Researcher: Which surface does this 79-residue minibinder cover on 2-amino-4-hydroxy-6-hydroxymethyldihydropteridine pyrophosphokinase from Haemophilus influenzae?

Target sequence: MITAYIALGSNLNTPVEQLHAALKAISQLSNTHLVTTSSFYKSKPLGPQDQPDYVNAVAKIETELSPLKLLDELQRIENEQGRVRLRRWGERTLDLDILLYGNEIIQNERLTIPHYDMHNREFVIVPLFEIASDLVLPNSQIITELVKQFADHKMIKLNP

Starting binder: SLKRHLIKLIDIAIRVYEKFGYGYLADRLMAEVMHFVGKLFSEEEYDEFEKELEKYFEKDAEKFLKALRKLKRMADALN

Predicted structure:
């Protein structure tokens, strides 16, 4: 069993329901156990008067799946939850990203671990800190230091 | 800021594409780039960037990278 962290995000109709459905699907993967999930965080859109329309969470799992097989399963879940691609690079109903996979450093044409942008994303770092406050990343970055960059974040922690 | 984040994602997309070419990771990065382009540029500019980038993505690496670097310069010029 390897500990992995998955970022979940949705910005289309009923994003909380999308995240719950995704977490249920992750919990049902063979050779994988859902260990814990962060609170859901709503991000306020940039600009005045818009309501928050993005919801994010981080899940801790333990898995026997290889990084690429785990990616395949996450892509399947994204597709089954009604991913709509009217344009090649258009909006998606659900985003599932592998943040970390044990202490591995992976770079290939399908996957970058640690996730290539996670350290810049308050909607990743804040929920990750909630469930893994003593985490040290493979590049020796420490989650308690990373989270300090986002002390003034404006996300709203949602009640269940 | 949105501008700074877009420029950083473009840089990552350039490096990934130069190293690995088109593929799943480059495609996912471009989706993220275009999300921020949609927030920062007009709908007409978005459509023009999308059309040019998609035209070359699997067809002409040199022209794709040139178009992506042009987008970076235009993003950098935003106030």
């Amino acid at each position: 069993m390897i500990t992995a962290y998955i970022a979940l995000g949705s910005n289309l109709n009923t994003p909380v329901e999308q995240l719950h459905a995704a977490l249920k699907a992750i919990s049902q993967l063979s050779n994988t156990h859902l260990v814990t999930t962060s609170s859901f965080y709503k991000s306020k859109p940039l600009g005045p008067q818009d309501q928050p329309d993005y919801v994010n969470a981080v899940a801790k799992i333990e898995t026997e799946l290889s990084p690429l097989k785990l990616l395949d399963e996450l892509q399947r879940i994204e597709n089954e939850q009604g991913r709509v691609r009217l344009r090649r690079w258009g909006e998606r109903t659900l985003d599932l990203d592998i943040l970390l996979y044990g202490n591995e450093i992976i770079q290939n044409e399908r996957l970058t671990i640690p996730h290539y942008d996670m350290h810049n994303r308050e909607f990743v770092i804040v929920p990750l800190f909630e469930i893994a406050s003593d985490l040290v990343l493979p590049n020796s970055q420490i989650i308690t230091e990373l989270v300090k960059q986002f002390a003034d974040h404006k996300m709203i922690k949602l009640n269940p | 800021s949105l501008k700074r984040h877009l420029i950083k994602l473009i840089d990552i997309a350039i490096r990934v594409y130069e190293k690995f070419g088109y593929g799943y990771l480059a495609d996912r990065l471009m989706a993220e780039v275009m999300h921020f382009v949609g927030k920062l540029f007009s709908e007409e500019e978005y459509d023009e960037f999308e059309k040019e980038l998609e035209k070359y993505f699997e067809k002409d690496a040199e022209k794709f990278l040139k178009a992506l670097r042009k987008l970076k310069r235009m993003a950098d010029a935003l106030n």

Modeller: It covers several loops and the neighboring strands and helices. Its second helix meets target W89 and Y116 and reaches an acidic cluster, E78, D95 and D97. Its first helix lies along target Q107 to E109 and D117, and its third meets target R87 to W89. All structures and binding effects here are computed estimates, with no experimental test behind them.

Researcher: With the start as our baseline, what happens with K19Q+L25E+E54D?

Modeller: Binder K19 hydrogen-bonds to target Q107, L25 rests against target R110 and Y116 with a backbone bond to E109, and E54 contacts target R88 and W89. The variant ranks far worse. No reliable bound arrangement emerges. Putting a charge in leucine's packed position may be costly, but the swaps cannot be separated.

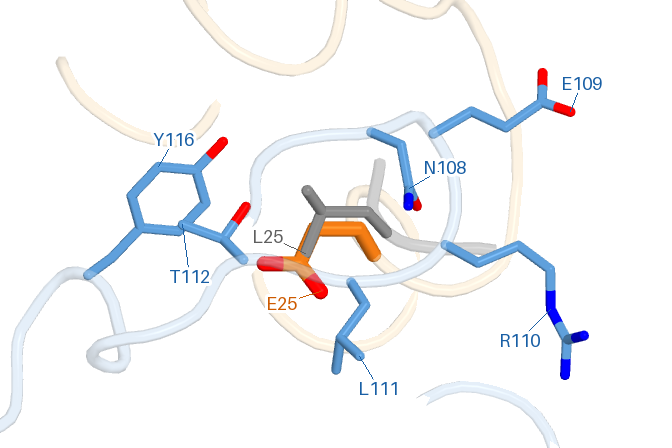
Binder swap L25E near target E109, R110 and Y116, with the old side chain gray, the new one orange and target residues blue. Dashes in these pictures mark polar contacts in a single prediction; a bond that most other predictions lack is treated as absent in the text.

Researcher: What about R28K?

Modeller: Binder R28 forms salt bridges with target E78, D95 and D97 and hydrogen-bonds to the L96 backbone. The swap is predicted to be tolerated, and the baseline stays. Lysine keeps these links except the one to D95, suggesting that positive charge matters more here than arginine's particular shape.

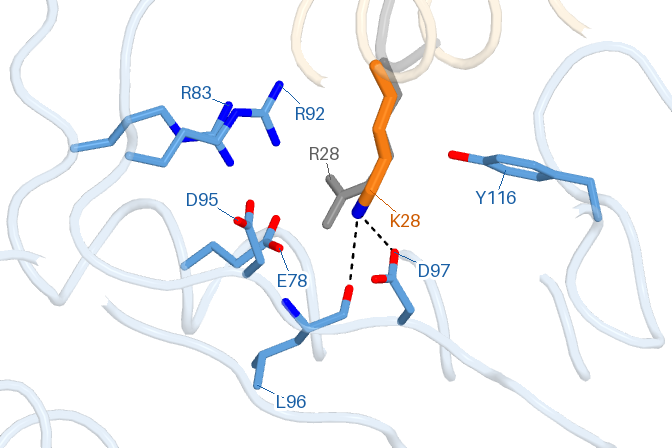
Binder swap R28K among target E78, D95, L96 and D97.

Researcher: And F20K+D27E+L65I?

Modeller: Binder F20 lies against target Q107, N108 and E109, while D27 pairs with target R88 and hydrogen-bonds to W89. Binder L65 has no lasting target contact. Computed binding goes down sharply. The binder cannot be placed with confidence, so contacts offer no explanation.

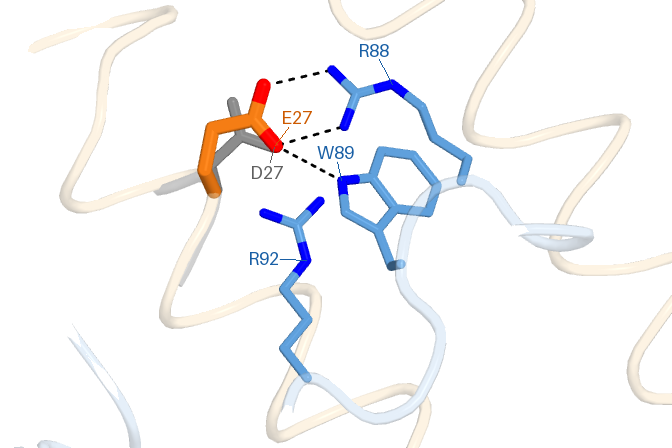
Binder swap D27E near target R88, W89 and R92, with the old binder overlaid on the new pose.

Researcher: How does E32D fare?

Modeller: Binder E32 hydrogen-bonds to and leans on target Y116 and forms a salt bridge with R121, close to the target's negative D97 and D117. This variant ranks better and becomes the baseline. Aspartate keeps the hydrogen bond and salt bridge without approaching those acids. The shorter chain probably eases repulsion, although binder R28 loses its bridge to target D95.

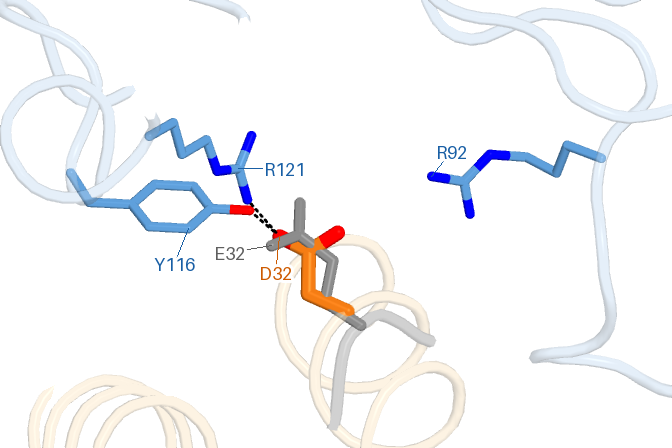
Binder swap E32D beside target R92, Y116 and R121.

Researcher: What does F20R do?

Modeller: The ring of binder F20 covers target Q107 to E109. The swap is predicted to destabilize the complex greatly. Arginine still touches that stretch and bonds to the Q107 backbone, but binder L25 loses its backbone bond to target E109, and binder I12 leaves target Y116. The ring may help seat this whole region in a way a flexible, charged chain cannot.

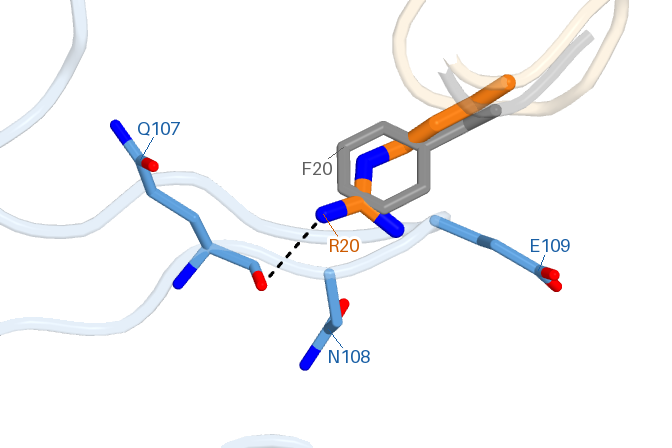
Binder swap F20R against target Q107, N108 and E109.

Researcher: What about H35E?

Modeller: Binder H35 touches target Y54 and hydrogen-bonds to E91. Computed binding is about level, so histidine stays. Glutamate forms a salt bridge with target R92 instead, plausibly an even trade.

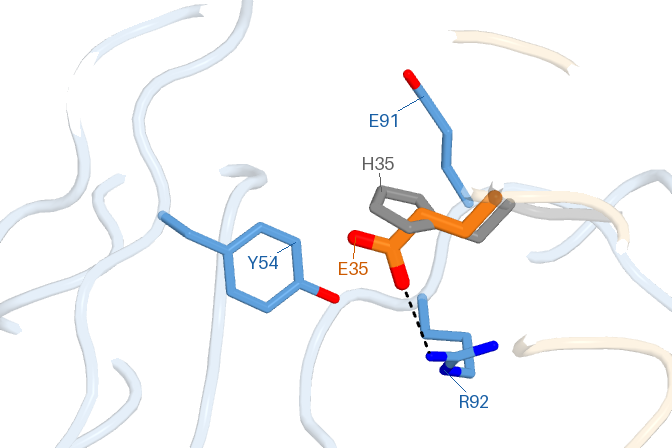
Binder swap H35E near target Y54, E91 and R92.

Researcher: How does H5K+L25Y+E43L compare?

Modeller: Binder H5 hydrogen-bonds to target D117 and contacts N120, L25 nestles against target E109, R110 and Y116, and E43 grazes target Q49. The variant is far inferior by the score. Its placement on the target is uncertain. Tyrosine might be too bulky for leucine's space, though either other swap could be responsible.

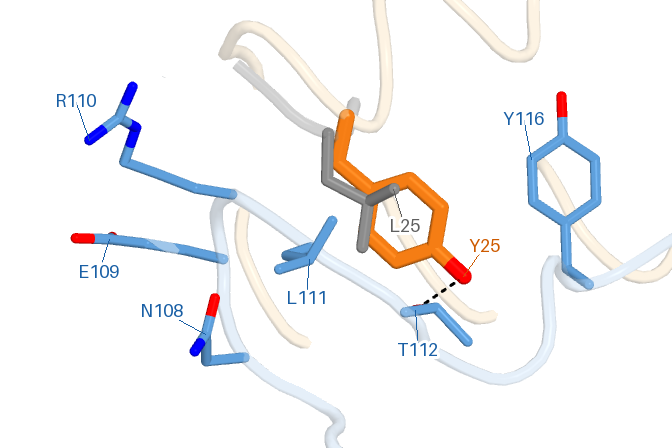
Binder swap L25Y near target E109, R110 and Y116.

Researcher: And Y24L+M30I+K39Q?

Modeller: Binder Y24 rests on target L71, Q75 and R110, M30 meets target W89, and K39 brushes target L46 to P48. The variant ranks about the same and is not carried forward. Binder L24 makes only faint contacts, while I30 stays on target W89 and Q39 settles against target L46. The tyrosine seems dispensable, unless the other swaps compensate for it.

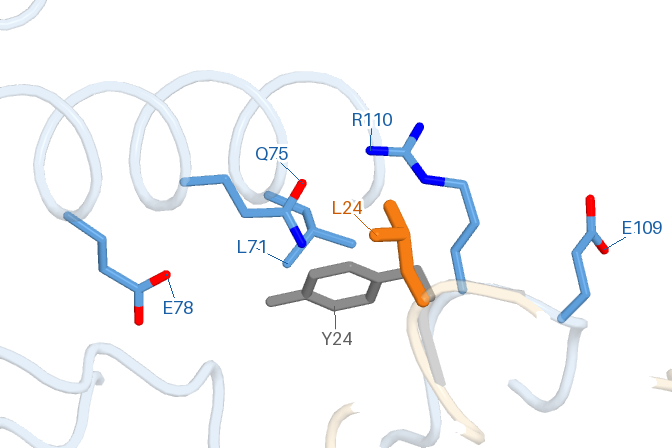
Binder swap Y24L near target L71, Q75 and R110.

Researcher: What comes of R28K+H35E+D47E?

Modeller: In this baseline, binder R28 pairs with target E78 and D97, H35 contacts target Y54 and E91, and D47 pairs with target R87. The combination is predicted to be tolerated, leaving the baseline unchanged. Binder K28 engages the acidic cluster, E35 hydrogen-bonds to target Y54, and E47 keeps the bridge to target R87. Preserved charge pairing probably explains the similar result.

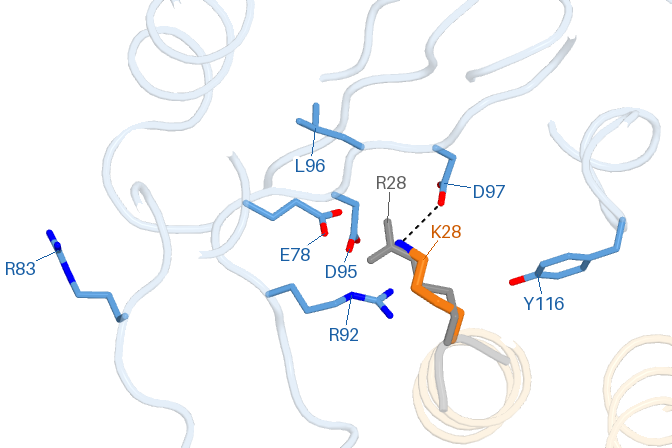
Binder swap R28K beside target E78, D95 and D97.

Researcher: What about K8Y+L29V+F57Y?

Modeller: Binder K8 now only skims target N120, L29 touches target Y116, and F57 lies on target R88 and W89. Computed binding goes up, and all three swaps enter the baseline. Binder Y8 hydrogen-bonds to the target's Y116 backbone and rests against D117 and H119, while binder V29 and Y57 keep their predecessors' partners. The added contacts at position 8 are a plausible cause, but no variant isolates them.

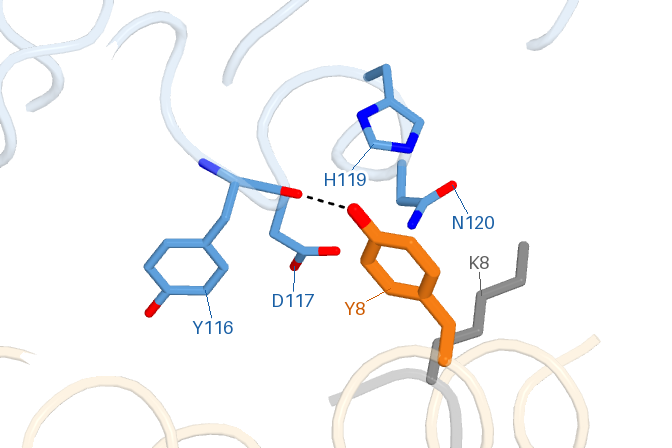
Binder swap K8Y beside target Y116, D117, H119 and N120.

Researcher: How does R28D fare?

Modeller: Binder R28 bridges to target E78, D95 and D97, with the target's positive R92 nearby. The swap is predicted to be damaging. Aspartate finds salt bridges with target R83 and R92 but sits near D97, and binder Y24 loses its packing. Since lysine is tolerated, this site appears to prefer a long, positive side chain despite the neighboring arginines.

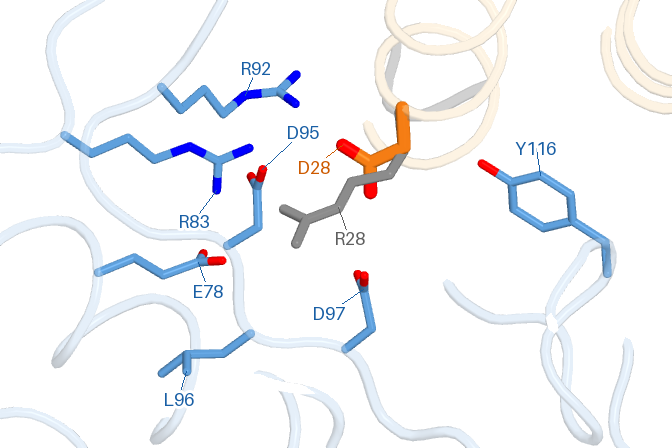
Binder swap R28D among target E78, R83, R92 and D97.

Researcher: What does H35E do on this baseline?

Modeller: Here binder H35 hydrogen-bonds to target Y54 and E91. The variant is comparable by the score, and the baseline holds. Glutamate keeps the bond and packing with Y54 while giving up E91, so that link seems optional.

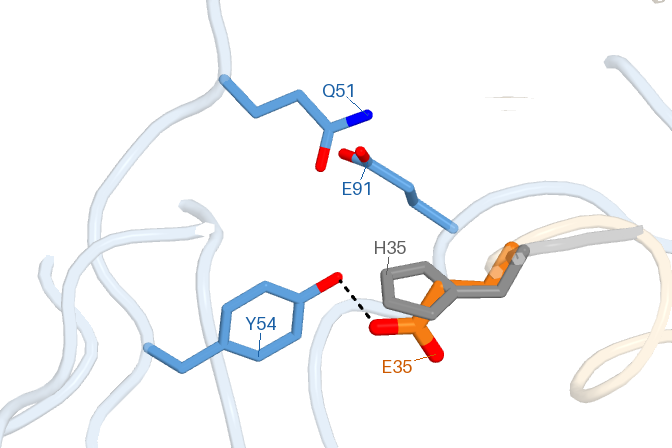
Binder swap H35E near target Q51, Y54 and E91.

Researcher: And R15E+G23S+F49I?

Modeller: Binder R15 in the first helix, G23 in the following loop and F49 in the third helix all lack persistent target contacts. The variant ranks slightly better and becomes the baseline. Binder S23 touches target E109 and hydrogen-bonds to its backbone, and binder L25 gains contact with target L111. Binder E15 just grazes target Q107, and I49 has no steady partner on the target. Serine may supply the small gain, though its share is not isolated.

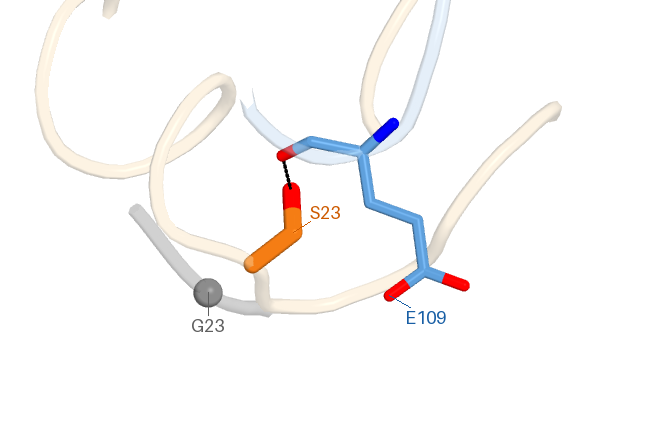
Binder swap G23S beside target E109.

Researcher: What happens with F20Q+V29A+Y57D?

Modeller: Binder F20 covers target Q107 to E109, V29 meets target Y116, and Y57 lies on target R88 and W89. This variant is predicted to destabilize the complex severely. Binder Q20 retains only target E109, and A29 scarcely reaches target Y116. Binder D57 pairs with target R88 and still touches W89, but binder Y8 loses its packing on target D117 and H119. Losing nonpolar surface in several places probably outweighs the new polar links.

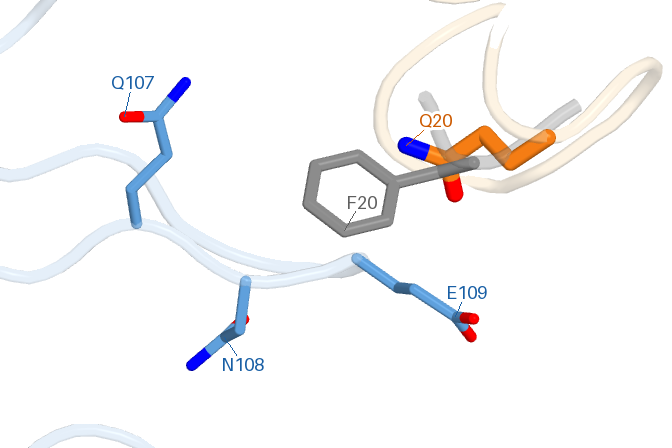
Binder swap F20Q against target Q107, N108 and E109.

Researcher: How about L2I+R28D+E50Q?

Modeller: Binder L2 contacts target L46, R28 engages the acidic cluster, and E50 forms a salt bridge with target R87. Computed binding goes down. Binder I2 hardly reaches target L46, and Q50 trades its salt bridge for contact with target W89 and a bond to the R88 backbone. Binder D28 pairs with target R92 but again lies near D97. That reversal ranks worse alone, so it likely contributes here.

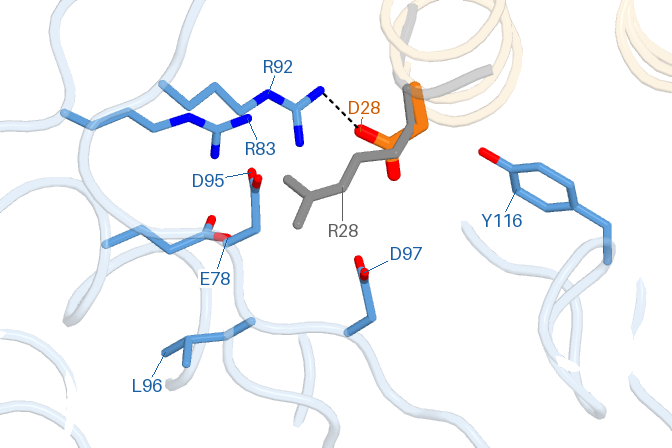
Binder swap R28D near target R92, D97 and Y116.

Researcher: What does L53T do?

Modeller: Binder L53 rests against target W89. The ranking hardly moves, and leucine stays. Threonine still touches the tryptophan, which has several other binder residues around it, perhaps making this one's size less important.

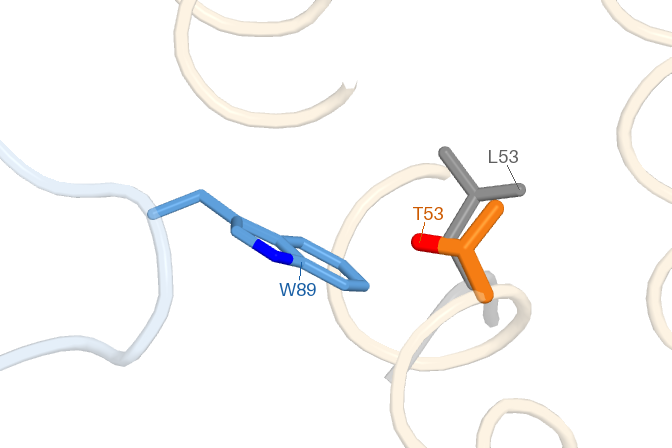
Binder swap L53T beside target W89.

Researcher: Which design ranks best overall?

Modeller: The one carrying K8Y+R15E+G23S+L29V+E32D+F49I+F57Y. It ranks far better than the start, and its interface is predicted with confidence.

Its sequence is: SLKRHLIYLIDIAIEVYEKFGYSYLADRVMADVMHFVGKLFSEEEYDEIEKELEKYYEKDAEKFLKALRKLKRMADALN

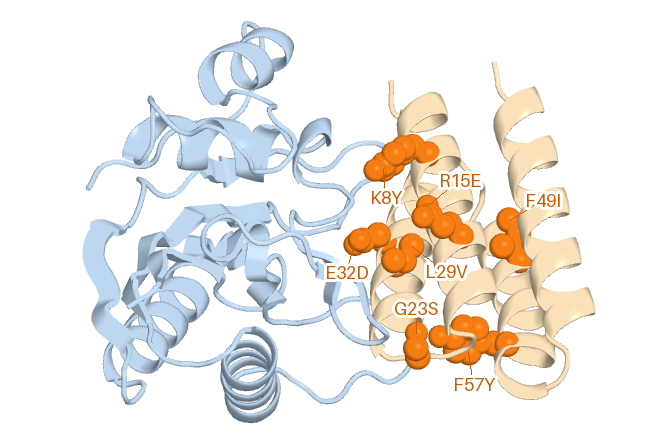
The whole final complex, with the target pale blue, the binder pale orange and side chains that differ from the start as orange spheres.

Researcher: So what does this target want from a binder?

Modeller: The predictions favor carefully placed charges on the second helix: arginine or lysine at binder position 28 for target E78, D95 and D97, and a short aspartate at 32 for target Y116 and R121. They also favor phenylalanine at binder position 20, against target Q107 to E109. Single swaps support each of these preferences.

Combined swaps suggest, less firmly, leucine at binder position 25, with tyrosine at 8 and serine at 23 bonding to the target's backbone. The best model also surrounds target Y116 with nonpolar binder residues at 9, 12, 25 and 29, and target W89 with nonpolar or aromatic ones at 30, 31, 34, 53 and 57. Binder acids at 27, 47, 50 and 58 meet target R87 and R88. Binder positions 35 and 53 allow some latitude, as 24 and 30 may.

The predictions argue against aspartate at binder position 28 and against charged or polar replacements for the ring at 20, and they suggest caution with charge or extra bulk at 25. A new hydrogen bond or salt bridge does not assure better computed binding when existing packing is lost along with it.